Student: The target is the RQC P-site tRNA stabilizing factor from Listeria innocua serovar 6a: MATTMRLDKYLKVSRLIKRRTVAKEVAEKGRIAVNGVTAKPGTNVKSGDELVIRFGPKIVTAKIERLEENAKKEQATEMYTILKEERTDESR

The starting minibinder is: QRRERAGGPAAARFRLRIYLLQEAGADSPEVRRLRRLAERFEYRPGTATEADAREALRLLDEVQ

Backbone model:
Amino acid sequence: MATTMRLDKYLKVSRLIKRRTVAKEVAEKGRIAVNGVTAKPGTNVKSGDELVIRFGPKIVTAKIERLEENAKKEQATEMYTILKEERTDESR
Amino acid sequence: QRRERAGGPAAARFRLRIYLLQEAGADSPEVRRLRRLAERFEYRPGTATEADAREALRLLDEVQ
Repeated sequence: MATTMRLDKYLKVSRLIKRRTVAKEVAEKGRIAVNGVTAKPGTNVKSGDELVIRFGPKIVTAKIERLEENAKKEQATEMYTILKEERTDESR
Repeated sequence: QRRERAGGPAAARFRLRIYLLQEAGADSPEVRRLRRLAERFEYRPGTATEADAREALRLLDEVQ
């Protein structure tokens, strides 16, 4: 039973990103913060951690619920909860 | 208040997965179609159908 998991692996097993190499690329761009600290692919995450993910003007905040290495598709959606979605830039 | 579709958990997860795919720099007809579906769900939710949602999930599974 893992108490922590690499961020890039977490993104894959939670099915947010299918391929781990893609998950590493996204995390490496510095678009993801874990508990307010900009993360990298090897950043360890655990249950209760808060992910803040930035996509240009869009910000998604999610909470890590569980770490499952072999979650099935339906179980993967239970590994995280989206707390909010925000926009920092609106049309002018 | 008609915000259930835009704020639904499945829609939010779908949008997040699309955003992550876009951050990876993926560009294909399938990714562009997914983006258009995501925009429909977000900005014109009354025009979105269950068939649209199923197509979006199928495409998302294919392109990752």

Tutor: All structures and binding effects here are predictions from computer-modelled interfaces, not measurements.

Student: What happens in the first round, when the binder's arginine 13 is changed to leucine?

Tutor: It is predicted to weaken binding. From the binder's first helix, Arg13 lies against the target's Thr77, Tyr80 and Ile82. Leucine yields no reliable bound structure, so arginine's reach or polar tip may matter. Arginine stays.

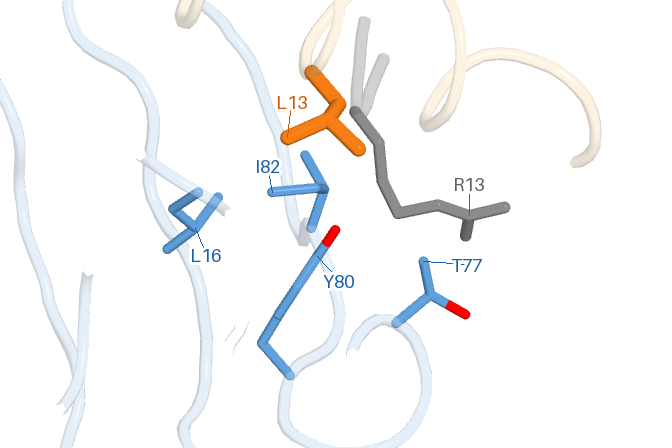
Arginine 13 to leucine beside the target's Thr77, Tyr80 and Ile82, with the old side chain gray, the new one orange and target residues blue. These views use one predicted model apiece and draw its polar contacts as dashes; only those that persist from model to model count as bonds in the text.

Student: And its neighbor, alanine 12 to tyrosine?

Tutor: Predicted affinity is lower. Ala12 touches Ile82 on a target strand, while the tyrosine variant cannot be placed with confidence. A rigid ring may fit poorly here, and alanine remains.

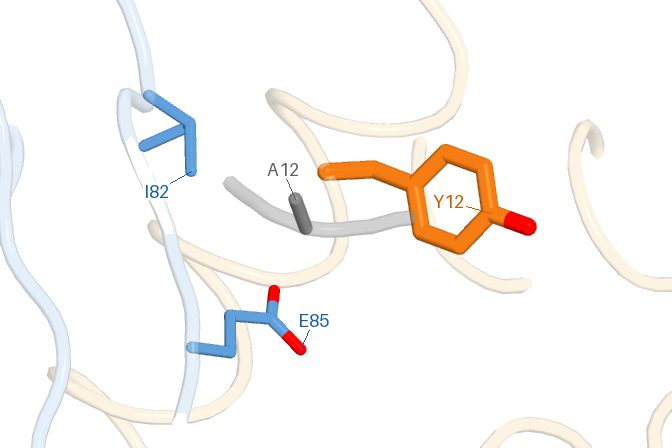
Alanine 12 to tyrosine near the target's Ile82 and Glu85.

Student: What about glutamate 23 to leucine, farther along that helix?

Tutor: This mutation is predicted to strengthen binding. Glu23 has a salt bridge to the target's Arg31 and a backbone hydrogen bond involving its Lys29. Leucine gives up both but still rests against the target's Val26, Arg31 and Phe55. That Phe55 also gains contact with binder Gln22 while losing binder Leu16 and Leu20. The patch probably favors a nonpolar side chain over a partly buried charge. Leu23 enters the working design.

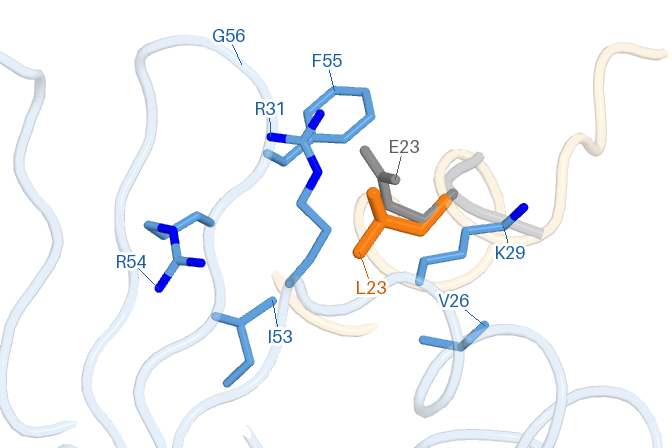
Glutamate 23 to leucine among the target's Val26, Lys29, Arg31 and Phe55.

Student: How does glutamine 22 to methionine compare with that design?

Tutor: Predicted affinity is about the same. Either side chain leans on the target's Phe55, so extra hydrophobicity seems to add little. Binder Tyr19 loses a hydrogen bond to target Lys58. The working design keeps glutamine.

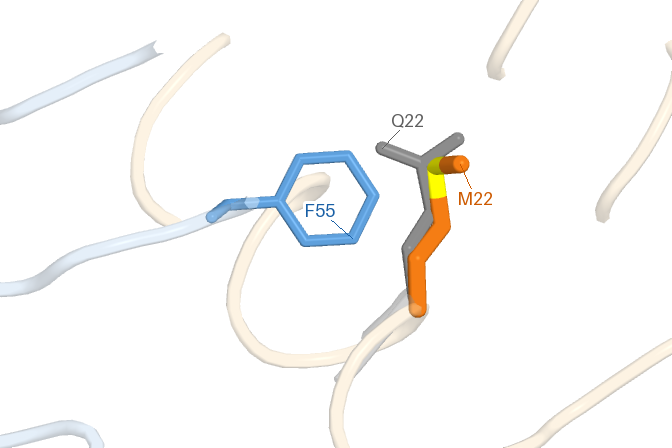
Glutamine 22 to methionine beside the target's Phe55.

Student: Suppose we reverse a charge with glutamate 4 to arginine.

Tutor: Binding is predicted to be essentially unchanged. In this binder loop, neither residue makes lasting contact with the target. The Tyr19 hydrogen bond disappears here too, and the mutation is not kept.

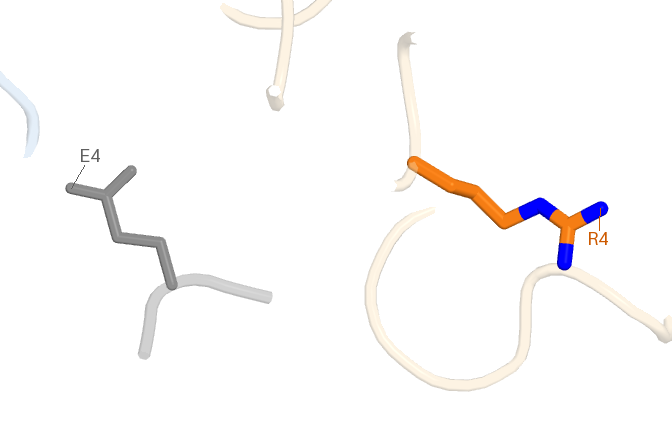
Glutamate 4 to arginine, with the old binder overlaid on the new pose and no target residue close enough to draw.

Student: What does alanine 12 to lysine do?

Tutor: It leaves predicted affinity much as it is. Lysine preserves the contact with target Ile82 and also reaches target Glu85, without a salt bridge. There is evidently room for a long, flexible chain, but no clear benefit, so alanine stays.

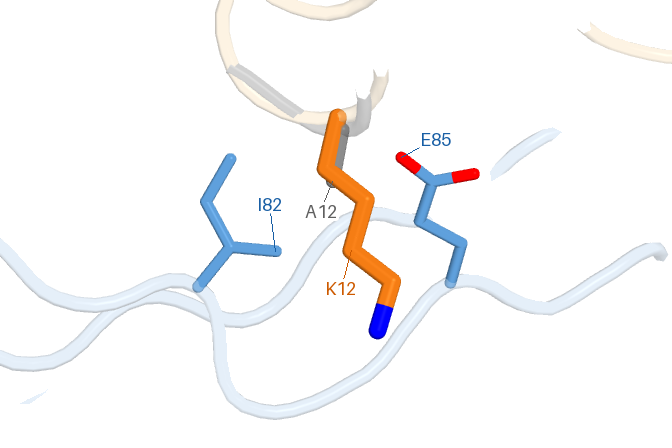
Alanine 12 to lysine near the target's Ile82 and Glu85.

Student: And alanine 24 to glutamine, in the same helix?

Tutor: No real change in binding is predicted. Ala24 only grazes Val22, Glu25 and Val26 on a target helix. Glutamine settles against Val22, while binder Tyr19 again loses its bond to target Lys58. This looks like a tolerant edge position, and we keep alanine.

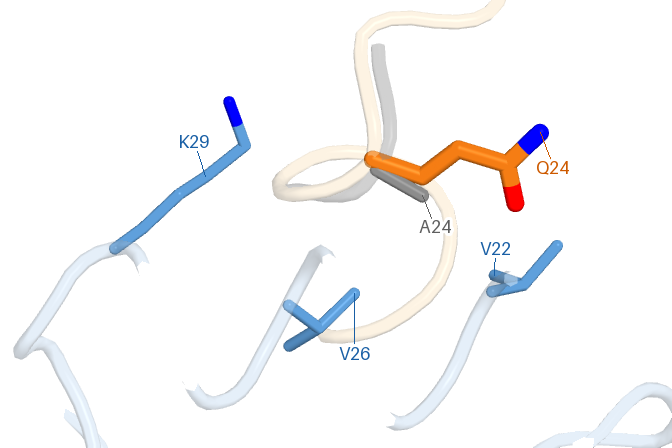
Alanine 24 to glutamine near the target's Val22, Val26 and Lys29.

Student: How does alanine 12 to phenylalanine fare?

Tutor: It is predicted to weaken binding and is discarded. Where alanine meets the target's Ile82, phenylalanine gives no trustworthy complex. Since tyrosine behaves similarly and lysine is tolerated, the likely problem is a broad, stiff ring rather than length.

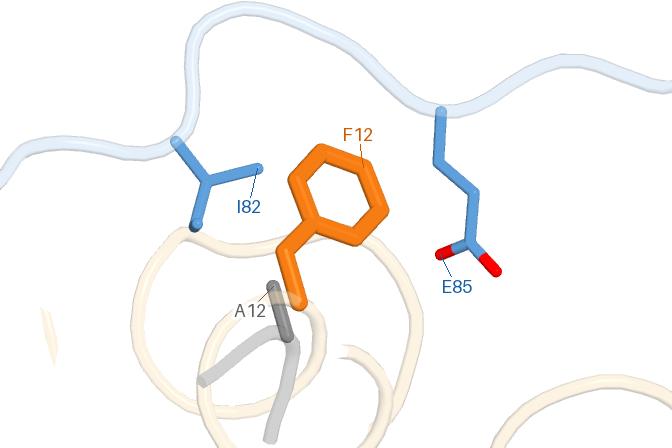
Alanine 12 to phenylalanine near the target's Ile82 and Glu85.

Student: What about glutamine 64 to methionine, at the binder's C-terminus?

Tutor: Predicted affinity is lower. Gln64 hydrogen-bonds to the backbone of Leu16 in a target loop and touches Lys18 there. Methionine retains only the Lys18 contact. An exposed backbone needs polar partners, which plausibly explains why glutamine does better. It stays.

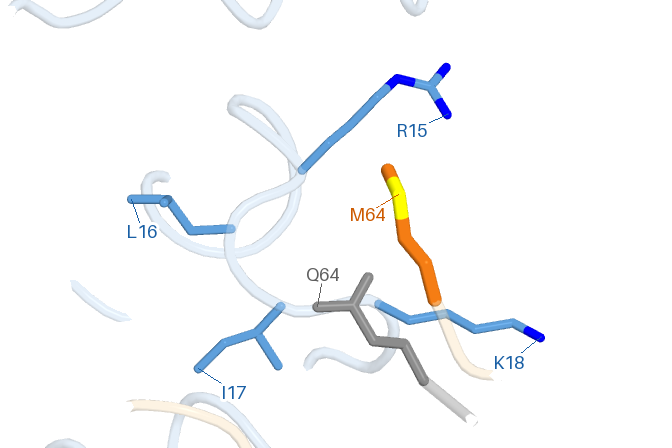
Glutamine 64 to methionine beside the target's Leu16, Ile17 and Lys18.

Student: What comes of leucine 23 to methionine?

Tutor: The two are about level in predicted affinity. Methionine, also nonpolar and similar in size, covers the same target residues, Val26, Arg31 and Phe55. The bond from binder Tyr19 to target Lys58 drops out once more, and its repeated loss without a penalty suggests it contributes little. Leucine remains.

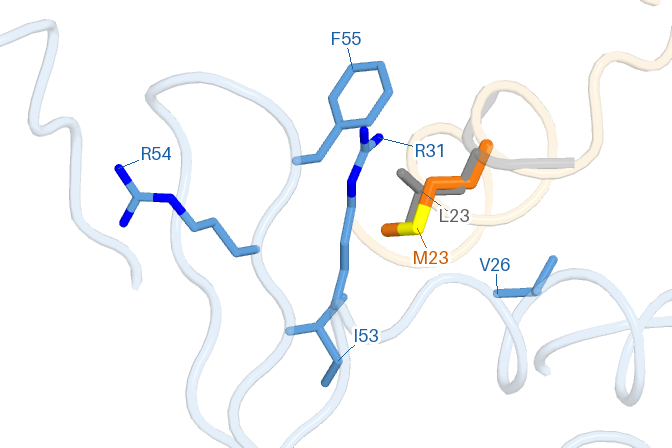
Leucine 23 to methionine among the target's Val26, Arg31 and Phe55.

Student: And leucine 23 to aspartate?

Tutor: That mutation is predicted to weaken binding. Leucine's packing gives way to an uncertain pose, so there are no new contacts to read. Although target Arg31 is nearby, a short, charged side chain probably covers Val26 and Phe55 poorly, consistent with glutamate also trailing leucine. We keep Leu23.

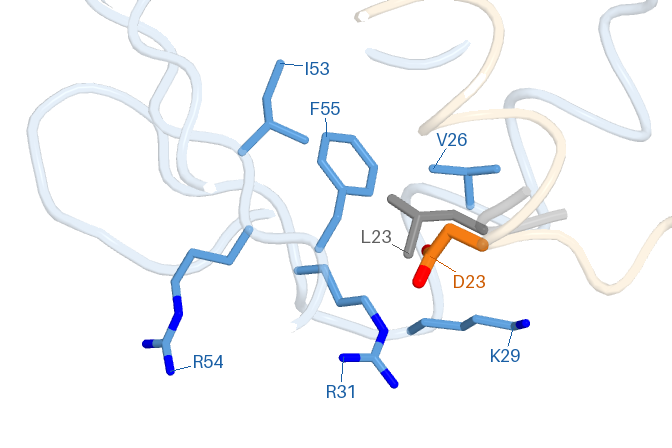
Leucine 23 to aspartate near the target's Val26, Arg31 and Phe55.

Student: In the binder's second helix, what does glutamate 42 to tyrosine do?

Tutor: Predicted affinity is higher. Glu42 pairs with target Lys58 in the starting design, but in the working design it sits near the like charge of target Glu85. Tyrosine removes that pairing of negative charges and lies against the target's Glu85 and Arg87. Binder Tyr19 also gains packing and a hydrogen bond with Glu85. Relieved repulsion and added packing may both help. Tyr42 is carried forward.

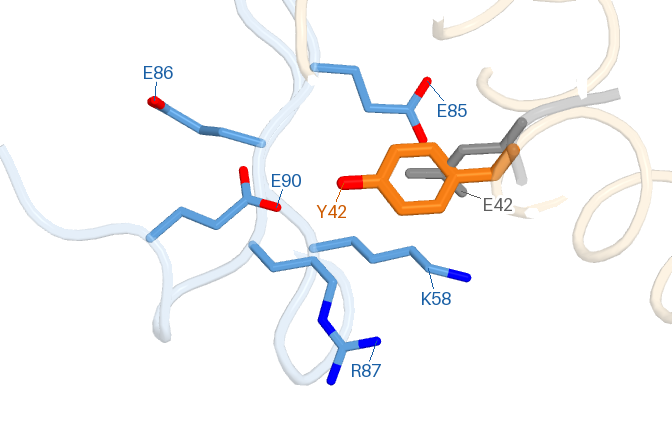
Glutamate 42 to tyrosine near the target's Lys58, Glu85 and Arg87, with the old binder overlaid on the new pose.

Student: With that in place, what about leucine 23 to phenylalanine?

Tutor: It is predicted to weaken binding greatly. The ring keeps leucine's target partners and adds Arg54, and binder Gln64 gains a hydrogen bond to the backbone of target Lys18. But binder Tyr19 lets go of target Glu85, and Asp61 in the binder's third helix loses its salt bridge to target Lys73. The bulkier ring may shift the whole binder. Leucine stays.

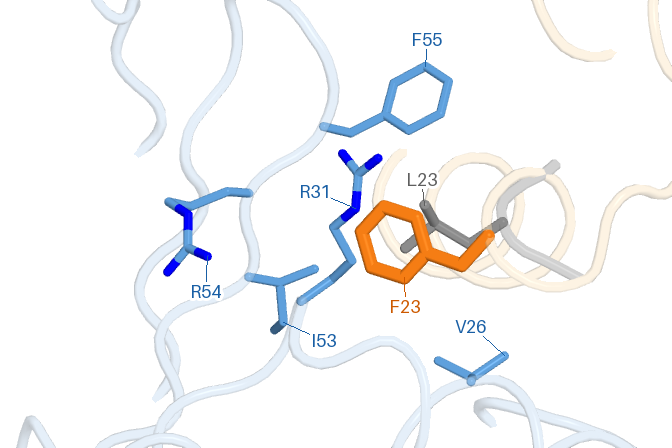
Leucine 23 to phenylalanine among the target's Val26, Arg31, Arg54 and Phe55.

Student: How about isoleucine 18 to leucine, in the first helix?

Tutor: Binding is predicted to strengthen. Neither residue touches the target consistently, so the contacts do not explain it. Leucine generally suits helices better than beta-branched isoleucine and might steady this one. Leu18 joins the working design.

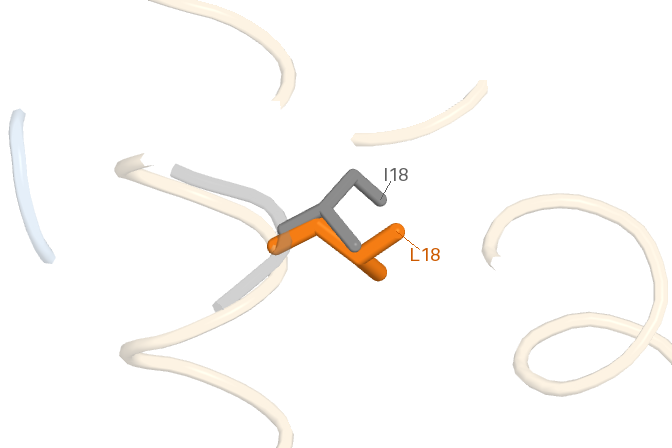
Isoleucine 18 to leucine, with no target residue near enough to draw.

Student: What follows from the binder's arginine 15 to proline?

Tutor: Predicted affinity is far lower. Arg15 lies along target Glu85 and forms a salt bridge with it, whereas proline leaves no dependable bound model. It removes the charge and tends to break helices, and this round cannot separate those effects. Arginine is retained.

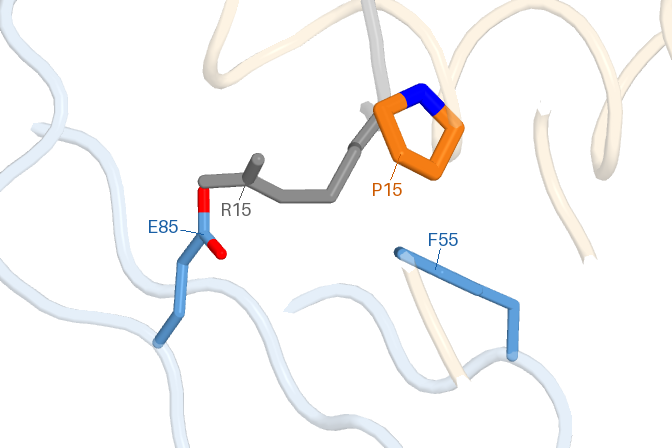
Arginine 15 to proline near the target's Phe55 and Glu85.

Student: And tyrosine 43 to threonine, in the second helix?

Tutor: This is predicted to weaken binding sharply. Tyr43 rests on target Arg87, but threonine makes no stable contact with the target, and binder Glu39 loses its salt bridge to target Lys58. Threonine is probably too short to replace the ring, and it suits helices less well. Tyrosine stays.

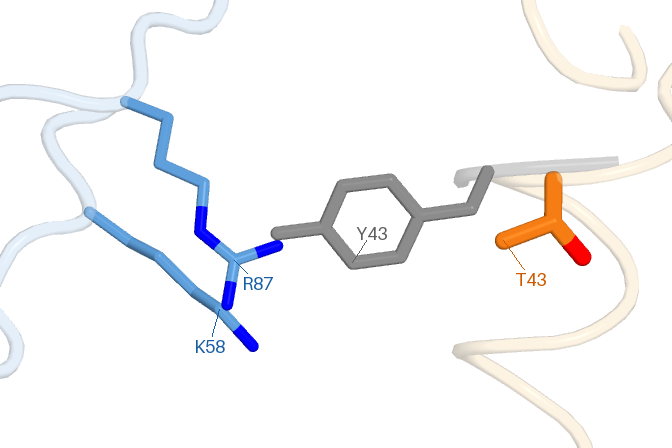
Tyrosine 43 to threonine near the target's Lys58 and Arg87.

Student: Which design comes out best overall?

Tutor: The one combining glutamate 23 to leucine, glutamate 42 to tyrosine and isoleucine 18 to leucine. Its predicted affinity is far higher than the starting design's, and its interface is modelled with confidence.

Its sequence is: QRRERAGGPAAARFRLRLYLLQLAGADSPEVRRLRRLAERFYYRPGTATEADAREALRLLDEVQ

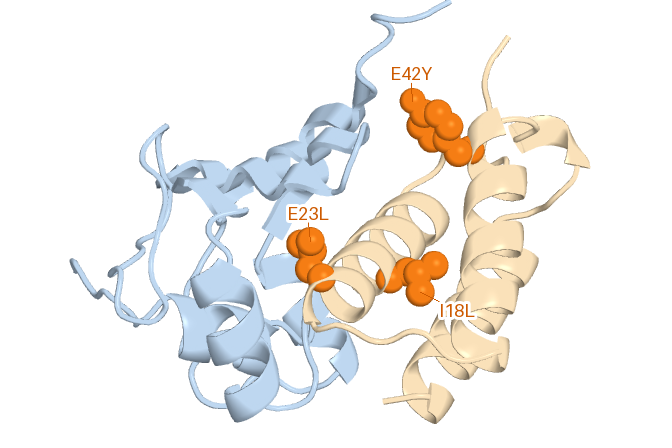
The whole final complex, with the target pale blue, the binder pale orange and side chains that differ from the start as orange spheres.

Student: So what does this target want from a binder?

Tutor: The predictions favor a helix laid across its hydrophobic surface. Binder Leu16 meets the target's Leu16, Ile53, Val60 and Ile82, binder Leu20 meets its Leu16 and Ile17, and binder Tyr19 covers its Phe55, Lys58 and Val60, though no round varies these three. Position 23 does best with a medium nonpolar side chain, leucine or methionine, against the target's Val26, Arg31 and Phe55.

Around this core, they favor arginine at binder position 13 against target Tyr80, arginine at 15 for target Glu85, tyrosines at 42 and 43 against target Arg87, and glutamine at 64 to bond with the target's loop backbone. Binder Glu39 and Asp61 pair with target Lys58 and Lys73, and leucine is preferred to isoleucine at binder position 18.

On the binder, the predictions argue against aromatic rings at 12, phenylalanine or acidic residues at 23, glutamate at 42 near the target's Glu85, proline at 15, threonine at 43, and nonpolar replacements at 13 and 64.